The binder covered a patch of β-strands and neighbouring loops on a cupredoxin domain-containing protein from Streptomyces. This surface offered exposed backbone for hydrogen bonding, several nonpolar side chains and a pair of opposite charges. No experimental measurements were used, and all structures and binding effects described here were computational predictions.

Target sequence, which may represent one domain of the protein: MQHSPARSLRRLFTAPLTALALGALLTGPAAPAAGAGAGAGRTMTETTVVIEGYEFVPASVTIHAGDSVRWVNKDYDEHTSTSDEPGWDSGAIVPDGDFTQVFPTRGTFSYHCDFHSTLTGKVIVE

Starting sequence of the 63-residue minibinder: DTEEYVRSILEIYDVYRAQGNRAELVEKKGGKLYFVIYLPGRVAQYQIPKEHIDAVREAIRRR

Predicted structure:
Amino acid sequence: MQHSPARSLRRLFTAPLTALALGALLTGPAAPAAGAGAGAGRTMTETTVVIEGYEFVPASVTIHAGDSVRWVNKDYDEHTSTSDEPGWDSGAIVPDGDFTQVFPTRGTFSYHCDFHSTLTGKVIVE
Amino acid sequence: DTEEYVRSILEIYDVYRAQGNRAELVEKKGGKLYFVIYLPGRVAQYQIPKEHIDAVREAIRRR
Repeated sequence: MQHSPARSLRRLFTAPLTALALGALLTGPAAPAAGAGAGAGRTMTETTVVIEGYEFVPASVTIHAGDSVRWVNKDYDEHTSTSDEPGWDSGAIVPDGDFTQVFPTRGTFSYHCDFHSTLTGKVIVE
Repeated sequence: DTEEYVRSILEIYDVYRAQGNRAELVEKKGGKLYFVIYLPGRVAQYQIPKEHIDAVREAIRRR
């Protein structure tokens, strides 16, 4: 099955652009909600999700478009990070192994372990 | 929209390179194209959707 990107990416691309603009400029208690740091000096960053105790930790992560997520397996069993919709598949991540995926586009991307059906997570890209 | 997608990829490509990371497109068997970022000790990757492959390849080639 080809990872046909059109349907999946378009659904993912239609995540509200307005939500992205708000996420960085929101509510701050003082004047800082006025987007002081939004976009300025932007760098791409990496967020780590640890696989331990048959859980993705944290199970839900929020990052910005262009950032990456690194999965590190601390269990003694193999795990995968596999998107629910076509997108990414780490393959087996051996104990102490890792896998890093870049997320170029906004959206909410649910995923799971192919080996352990109750092991699920979510990457929210703003 | 392919044009918006390509613009997004180019922006990300430029930001990673400004951070000092090498970034390139890597072609694999079966006509697959990956956007690859080289980080200390590992790589980060993203498979370019088939519908955008030609446009992304051309855009990066021009850089």

In the starting model, the binder's first helix laid Y5, I9, I12, V15, Y16 and Q19 across target T43, M44, G66, P104 and T105. Its third strand ran along target F99 to V102 and placed binder R42 beside target E46 and R70. Each step made one replacement in the binder and was compared with the reference, the best design up to that point.

Step 1 examined Y16T, and the prediction was a large reduction in binding. In the reference, Y16 on the first helix rested against target M44 and hydrogen-bonded to the backbone of target G66. With threonine, the binder could not be placed reliably on the target. Threonine has a hydroxyl but is much shorter and less suited to a helix, so the position may have needed the full tyrosine side chain.

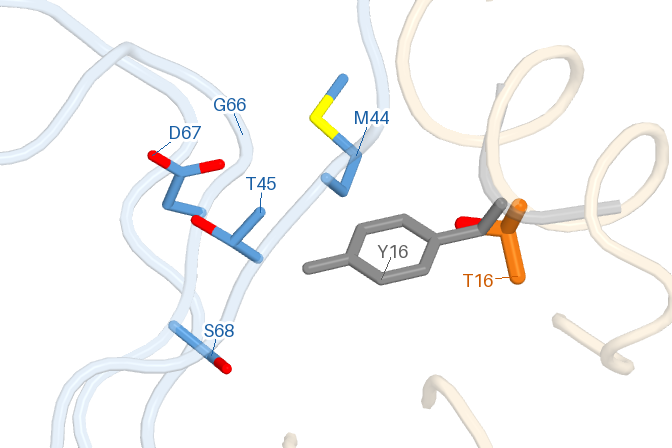
Y16T near target M44, G66 and S68, with the old side chain in gray, the new one in orange and target residues in blue. Here and below, any dashes link polar atoms that lie close in one sampled model; only those that persist from model to model count as bonds in the text.

Under the Q45H variant in step 2, the modelled interaction was disfavoured. Q45, on the third strand, lay against target F99, while its backbone hydrogen-bonded to target Q101 and paired with the backbone of T100 and V102. The variant had no dependable bound arrangement. Histidine could in principle make the same backbone bonds, which suggested that its ring fitted beside the target strand less well than flexible glutamine.

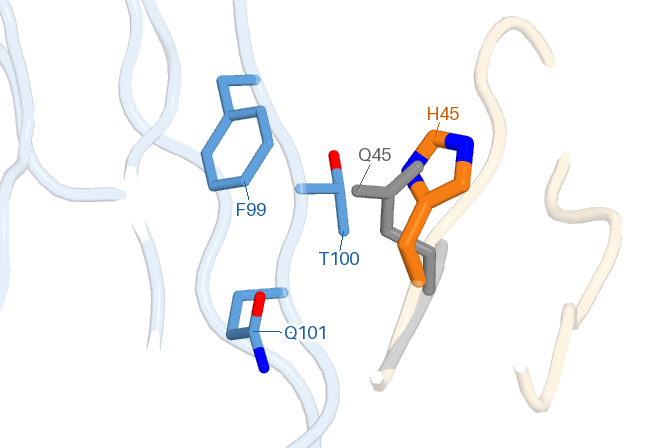
Q45H beside target F99, T100 and Q101.

Introduced into the reference in step 3, R42W was predicted to loosen binding greatly. Binder R42, also on the third strand, had formed a salt bridge with target E46 and leaned against target R70 despite their like charges. The tryptophan variant gave no trustworthy complex. Losing the charged, hydrogen-bonding tip of arginine was a plausible cause, since a bulky neutral ring cannot form that salt bridge.

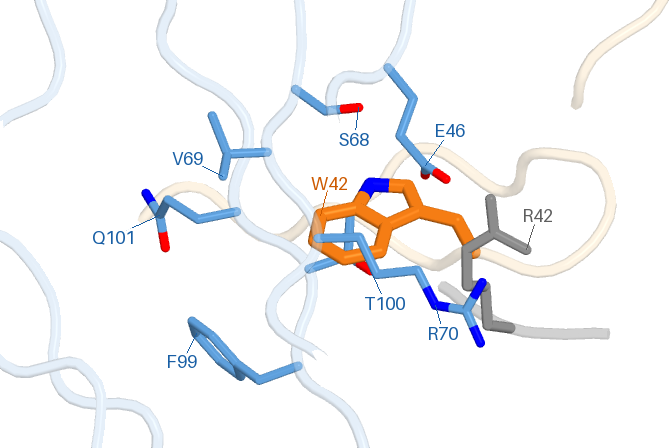
R42W with target E46, R70 and T100 among the surrounding residues.

With K50R swapped in at step 4, the design was expected to bind much like the reference. Position 50 lay on the second helix, where neither lysine nor arginine made lasting contact with the target. The binder's placement shifted, but exchanging one positive residue for another away from the interface brought no evident benefit, and K50 was retained.

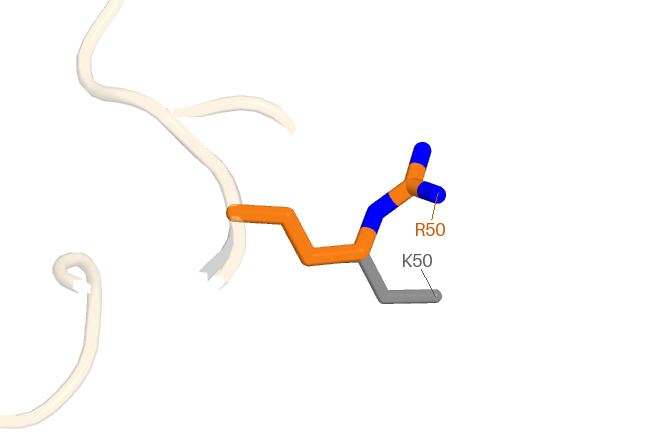
K50R on the binder, with no target residue near enough to be drawn.

Step 5 tested Q45N, for which the computed result was reduced binding. Asparagine keeps the amide of glutamine on a chain one carbon shorter. Whereas Q45 had contacted target F99 from within the paired strand, N45 left the binder's position uncertain. An amide alone was apparently insufficient, and the reach and flexibility of glutamine may have mattered.

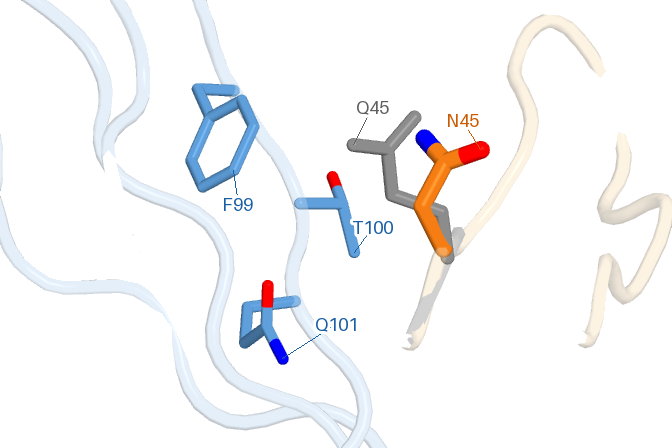
Q45N alongside target F99, T100 and Q101.

For the Y16F variant in step 6, the predicted interaction was strongly disfavoured. Phenylalanine retained the ring that had met target M44 and lacked only the hydroxyl, the group able to reach the backbone of target G66. Even so, no reliable complex emerged. This implicated the hydroxyl, although it did not establish that the bond to G66 was the reason.

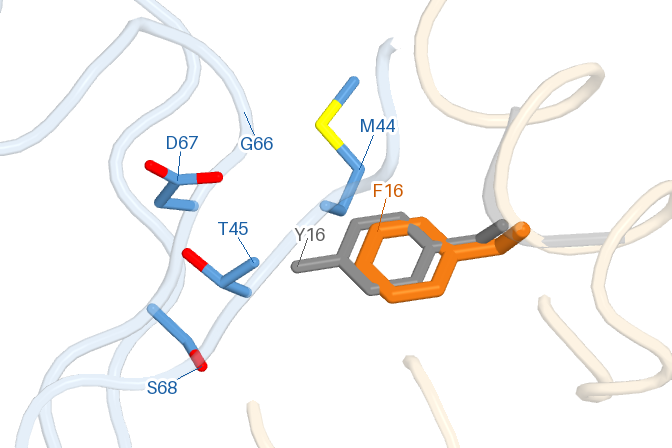
Y16F near target M44, G66 and S68.

Built into the reference in step 7, V43T tightened predicted binding. Both valine and threonine at this third-strand position only grazed target T100. The binder shifted, however, and its neighbouring R42 gained a hydrogen bond to T100. Threonine keeps the branched shape that suits a strand while adding polarity, and the benefit may have come indirectly, through the way the strand was seated. The V43T design became the reference.

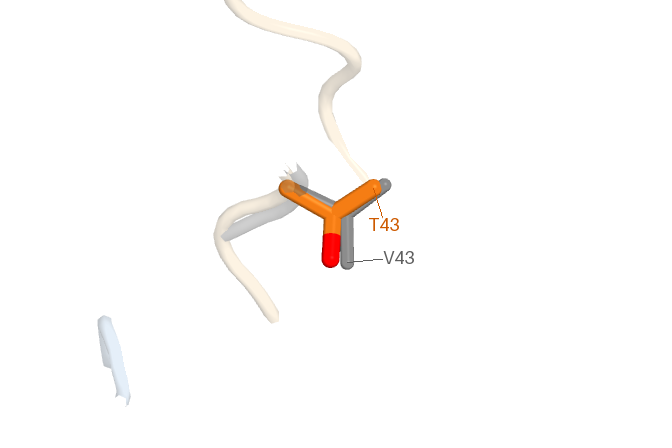
V43T on the binder, with no target residue close enough to appear.

Carrying Q45Y in step 8, the binder was impaired in modelled binding relative to the new reference. There, Q45 still contacted target F99 and paired with the backbone of T100 and V102, whereas the tyrosine variant could not be positioned with confidence. An aromatic residue might seem a natural partner for F99, but this result, like those for histidine and asparagine, suggested a preference for the long, slender shape of glutamine.

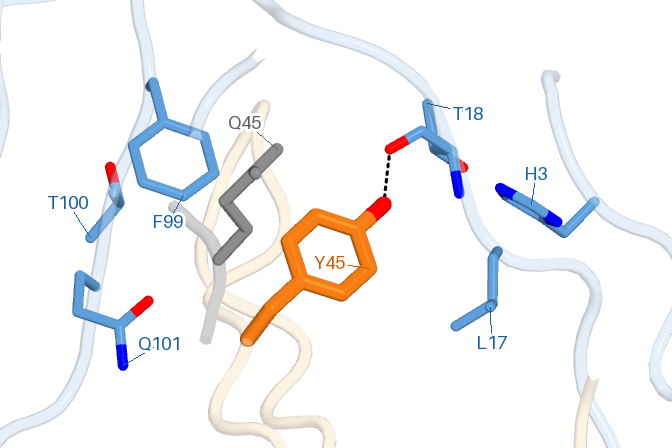
Q45Y with target F99, T100 and Q101, as well as H3, L17 and T18.

When R61M was swapped in at step 9, the design was predicted to bind about as well as the reference. The replacement removed a positive charge from the second helix, but neither side chain engaged the target consistently. Although the binder moved in the model, this charge seemed to matter little, and the replacement was not kept.

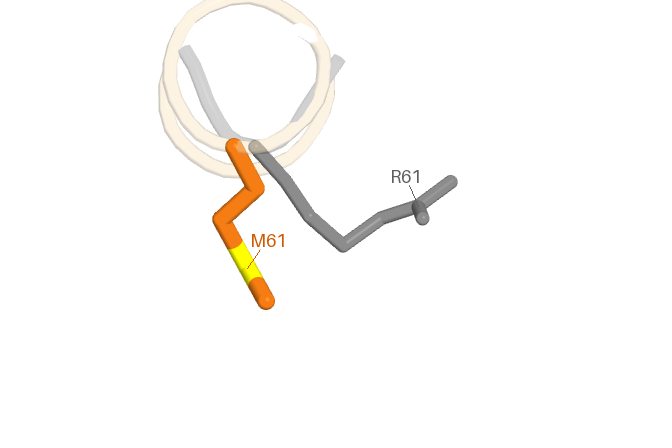
R61M on the binder, with no target residue within drawing range.

Bearing A23L in step 10, the binder was essentially unchanged in computed binding. Neither alanine nor leucine at this first-strand position held a stable contact with the target. The added nonpolar bulk presumably had no target surface to bury against, and A23 stayed.

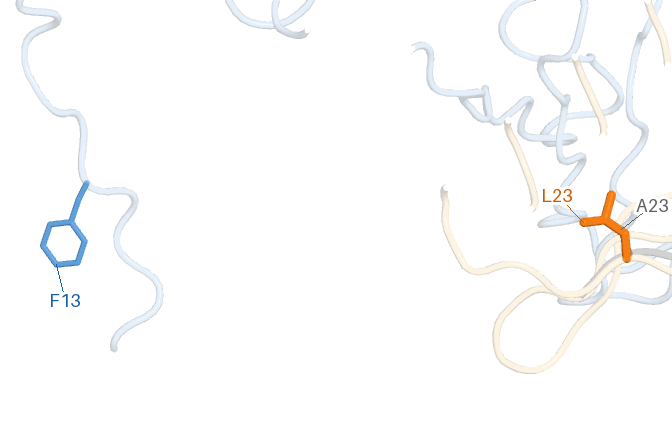
A23L with target F13.

Step 11 looked at R42K, and the prediction was sharply reduced binding. In the reference, binder R42 combined its salt bridge to target E46 with contact against R70 and a hydrogen bond to T100. Lysine preserved the charge, yet yielded no credible bound position. Together with the tryptophan result, this pointed to the flat guanidinium group of arginine, which can donate hydrogen bonds in several directions and stack against another arginine.

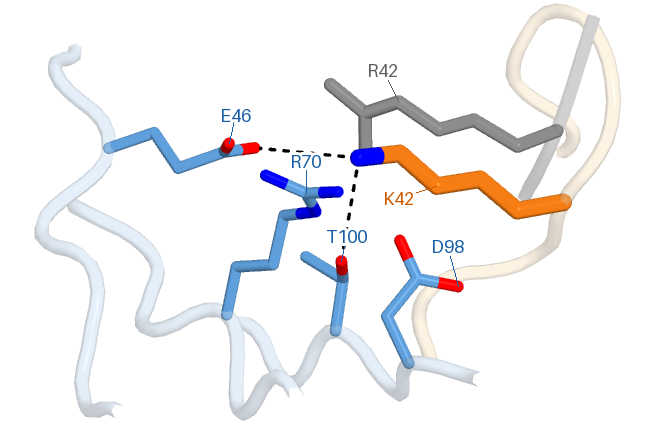
R42K among target E46, R70, D98 and T100.

Under V15Y in step 12, the modelled interaction was strongly favoured. Valine on the first helix had touched the target's loop residues R42, T43 and M44. Tyrosine kept these contacts and added a hydrogen bond to the M44 backbone. The binder also shifted, so that its S8 met target P104 and hydrogen-bonded to that residue's backbone, and its I12 reached target V102. In exchange, binder Y16 lost its packing with target M44 and its bond to G66, and binder Q19 lost its contact with target T43.

A large ring with a polar tip plausibly suited a loop offering both side-chain surface and free backbone, although the repositioned helix may have supplied part of the gain. V15Y was carried forward with V43T as the reference.

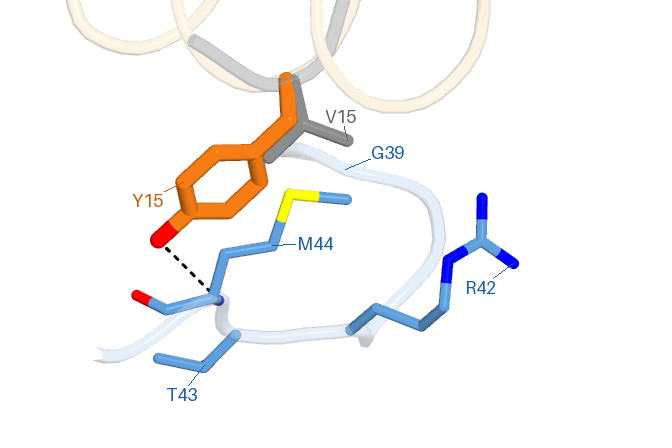
V15Y beside target G39, R42, T43 and M44.

Placed in this reference in step 13, Y16L was computed to loosen binding greatly. By then Y16 only brushed target M44 and S68, yet the leucine variant had no well-defined place on the target. Such light contacts did not explain the loss. Since threonine and phenylalanine had also fared poorly, tyrosine may have helped to support the binder's own structure.

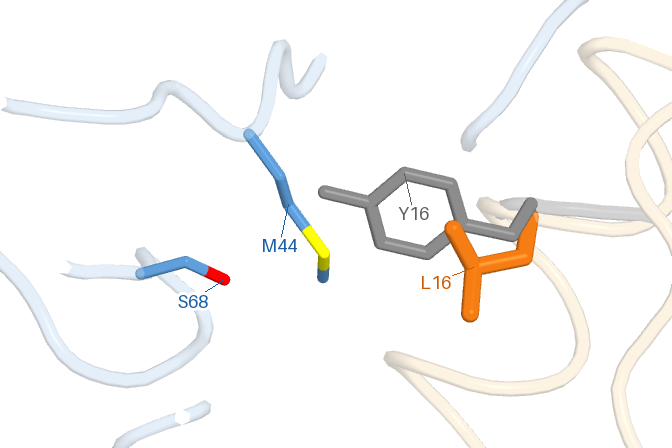
Y16L near target M44 and S68.

With E4I swapped in at step 14, the design ended up a weaker predicted binder. E4, near the start of the first helix, had rested against target T105, whereas isoleucine made no persistent contact. The longer, polar glutamate probably suited this edge of the interface better than a branched hydrocarbon, and glutamate is also generally favourable near the amino end of a helix.

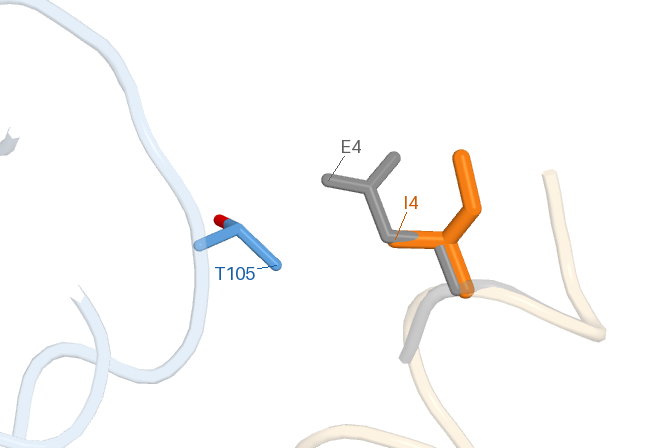
E4I next to target T105.

Carrying Y15I in step 15, the binder was severely impaired in predicted binding. Isoleucine still touched target R42 and M44, but lost the contact with T43 and the hydrogen bond to the M44 backbone. The binder shifted, giving up the contacts of its S8 with target P104 and of its I12 with target V102. Binder Y16 regained its interactions with target M44 and G66, and binder Q19 bonded to the M44 backbone, but these evidently did not compensate. This near reversal of step 12 supported the inference that tyrosine's reach and hydrogen bonding seated the helix in a way that neither branched aliphatic residue could.

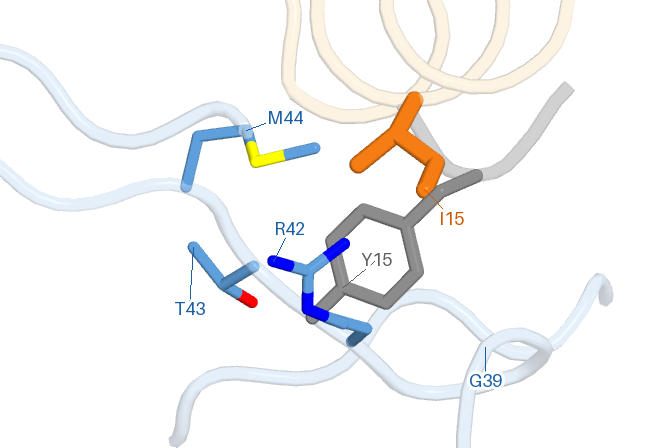
Y15I beside target G39, R42, T43 and M44.

Step 16 examined I37M, for which the computed result was a large reduction in binding. I37, on the second strand, made only marginal contact with target V102, and the methionine variant could not be placed with any certainty. That contact alone did not account for the effect. Branched isoleucine may have braced the binder's sheet better than flexible methionine.

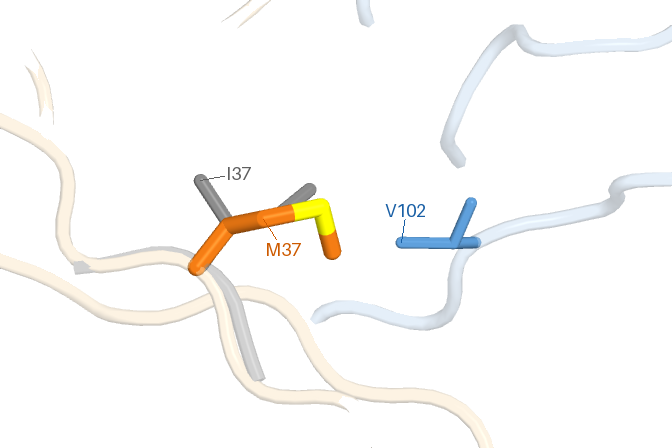
I37M near target V102.

The best design overall was V15Y/V43T. It was predicted to bind far better than the starting design, and its interface was modelled with confidence.

Final sequence: DTEEYVRSILEIYDYYRAQGNRAELVEKKGGKLYFVIYLPGRTAQYQIPKEHIDAVREAIRRR

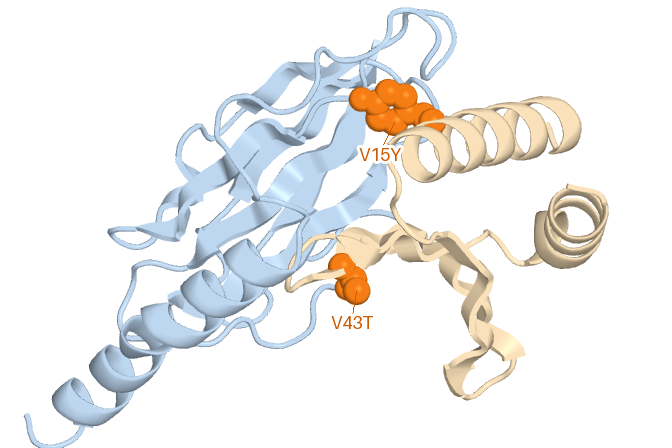
The whole final complex, with the target in pale blue, the binder in pale orange and the side chains of V15Y/V43T as orange spheres.

Taken together, the predictions favoured a binder that held this target with both a helix and a paired strand. On the helix, they favoured tyrosine at position 15, covering target R42 to M44 and bonding to the loop backbone. Nonpolar I9 and I12 met target P104, with I12 also spanning M44, G66 and V102. Small, polar S8 bonded to the backbone of target P104, while E4 and Y5 lay against target T105. On the strand, the preferred residues were arginine at 42 for target E46, R70 and T100, threonine over valine at 43, and glutamine at 45 beside target F99, with its backbone paired to T100 and V102. Binder A44 and Y46 completed the packing, although their roles, like those of Y5, S8, I9 and I12, rested on modelled contacts alone because they were never varied.

The predictions argued against branched aliphatic residues at binder position 15, isoleucine at 4, lysine or tryptophan at 42, and rings or a shorter amide at 45. They also favoured keeping Y16 and I37, which were sensitive to replacement despite their slight contact with the target. The replacements tried away from the interface, at positions 23, 50 and 61, offered no predicted advantage.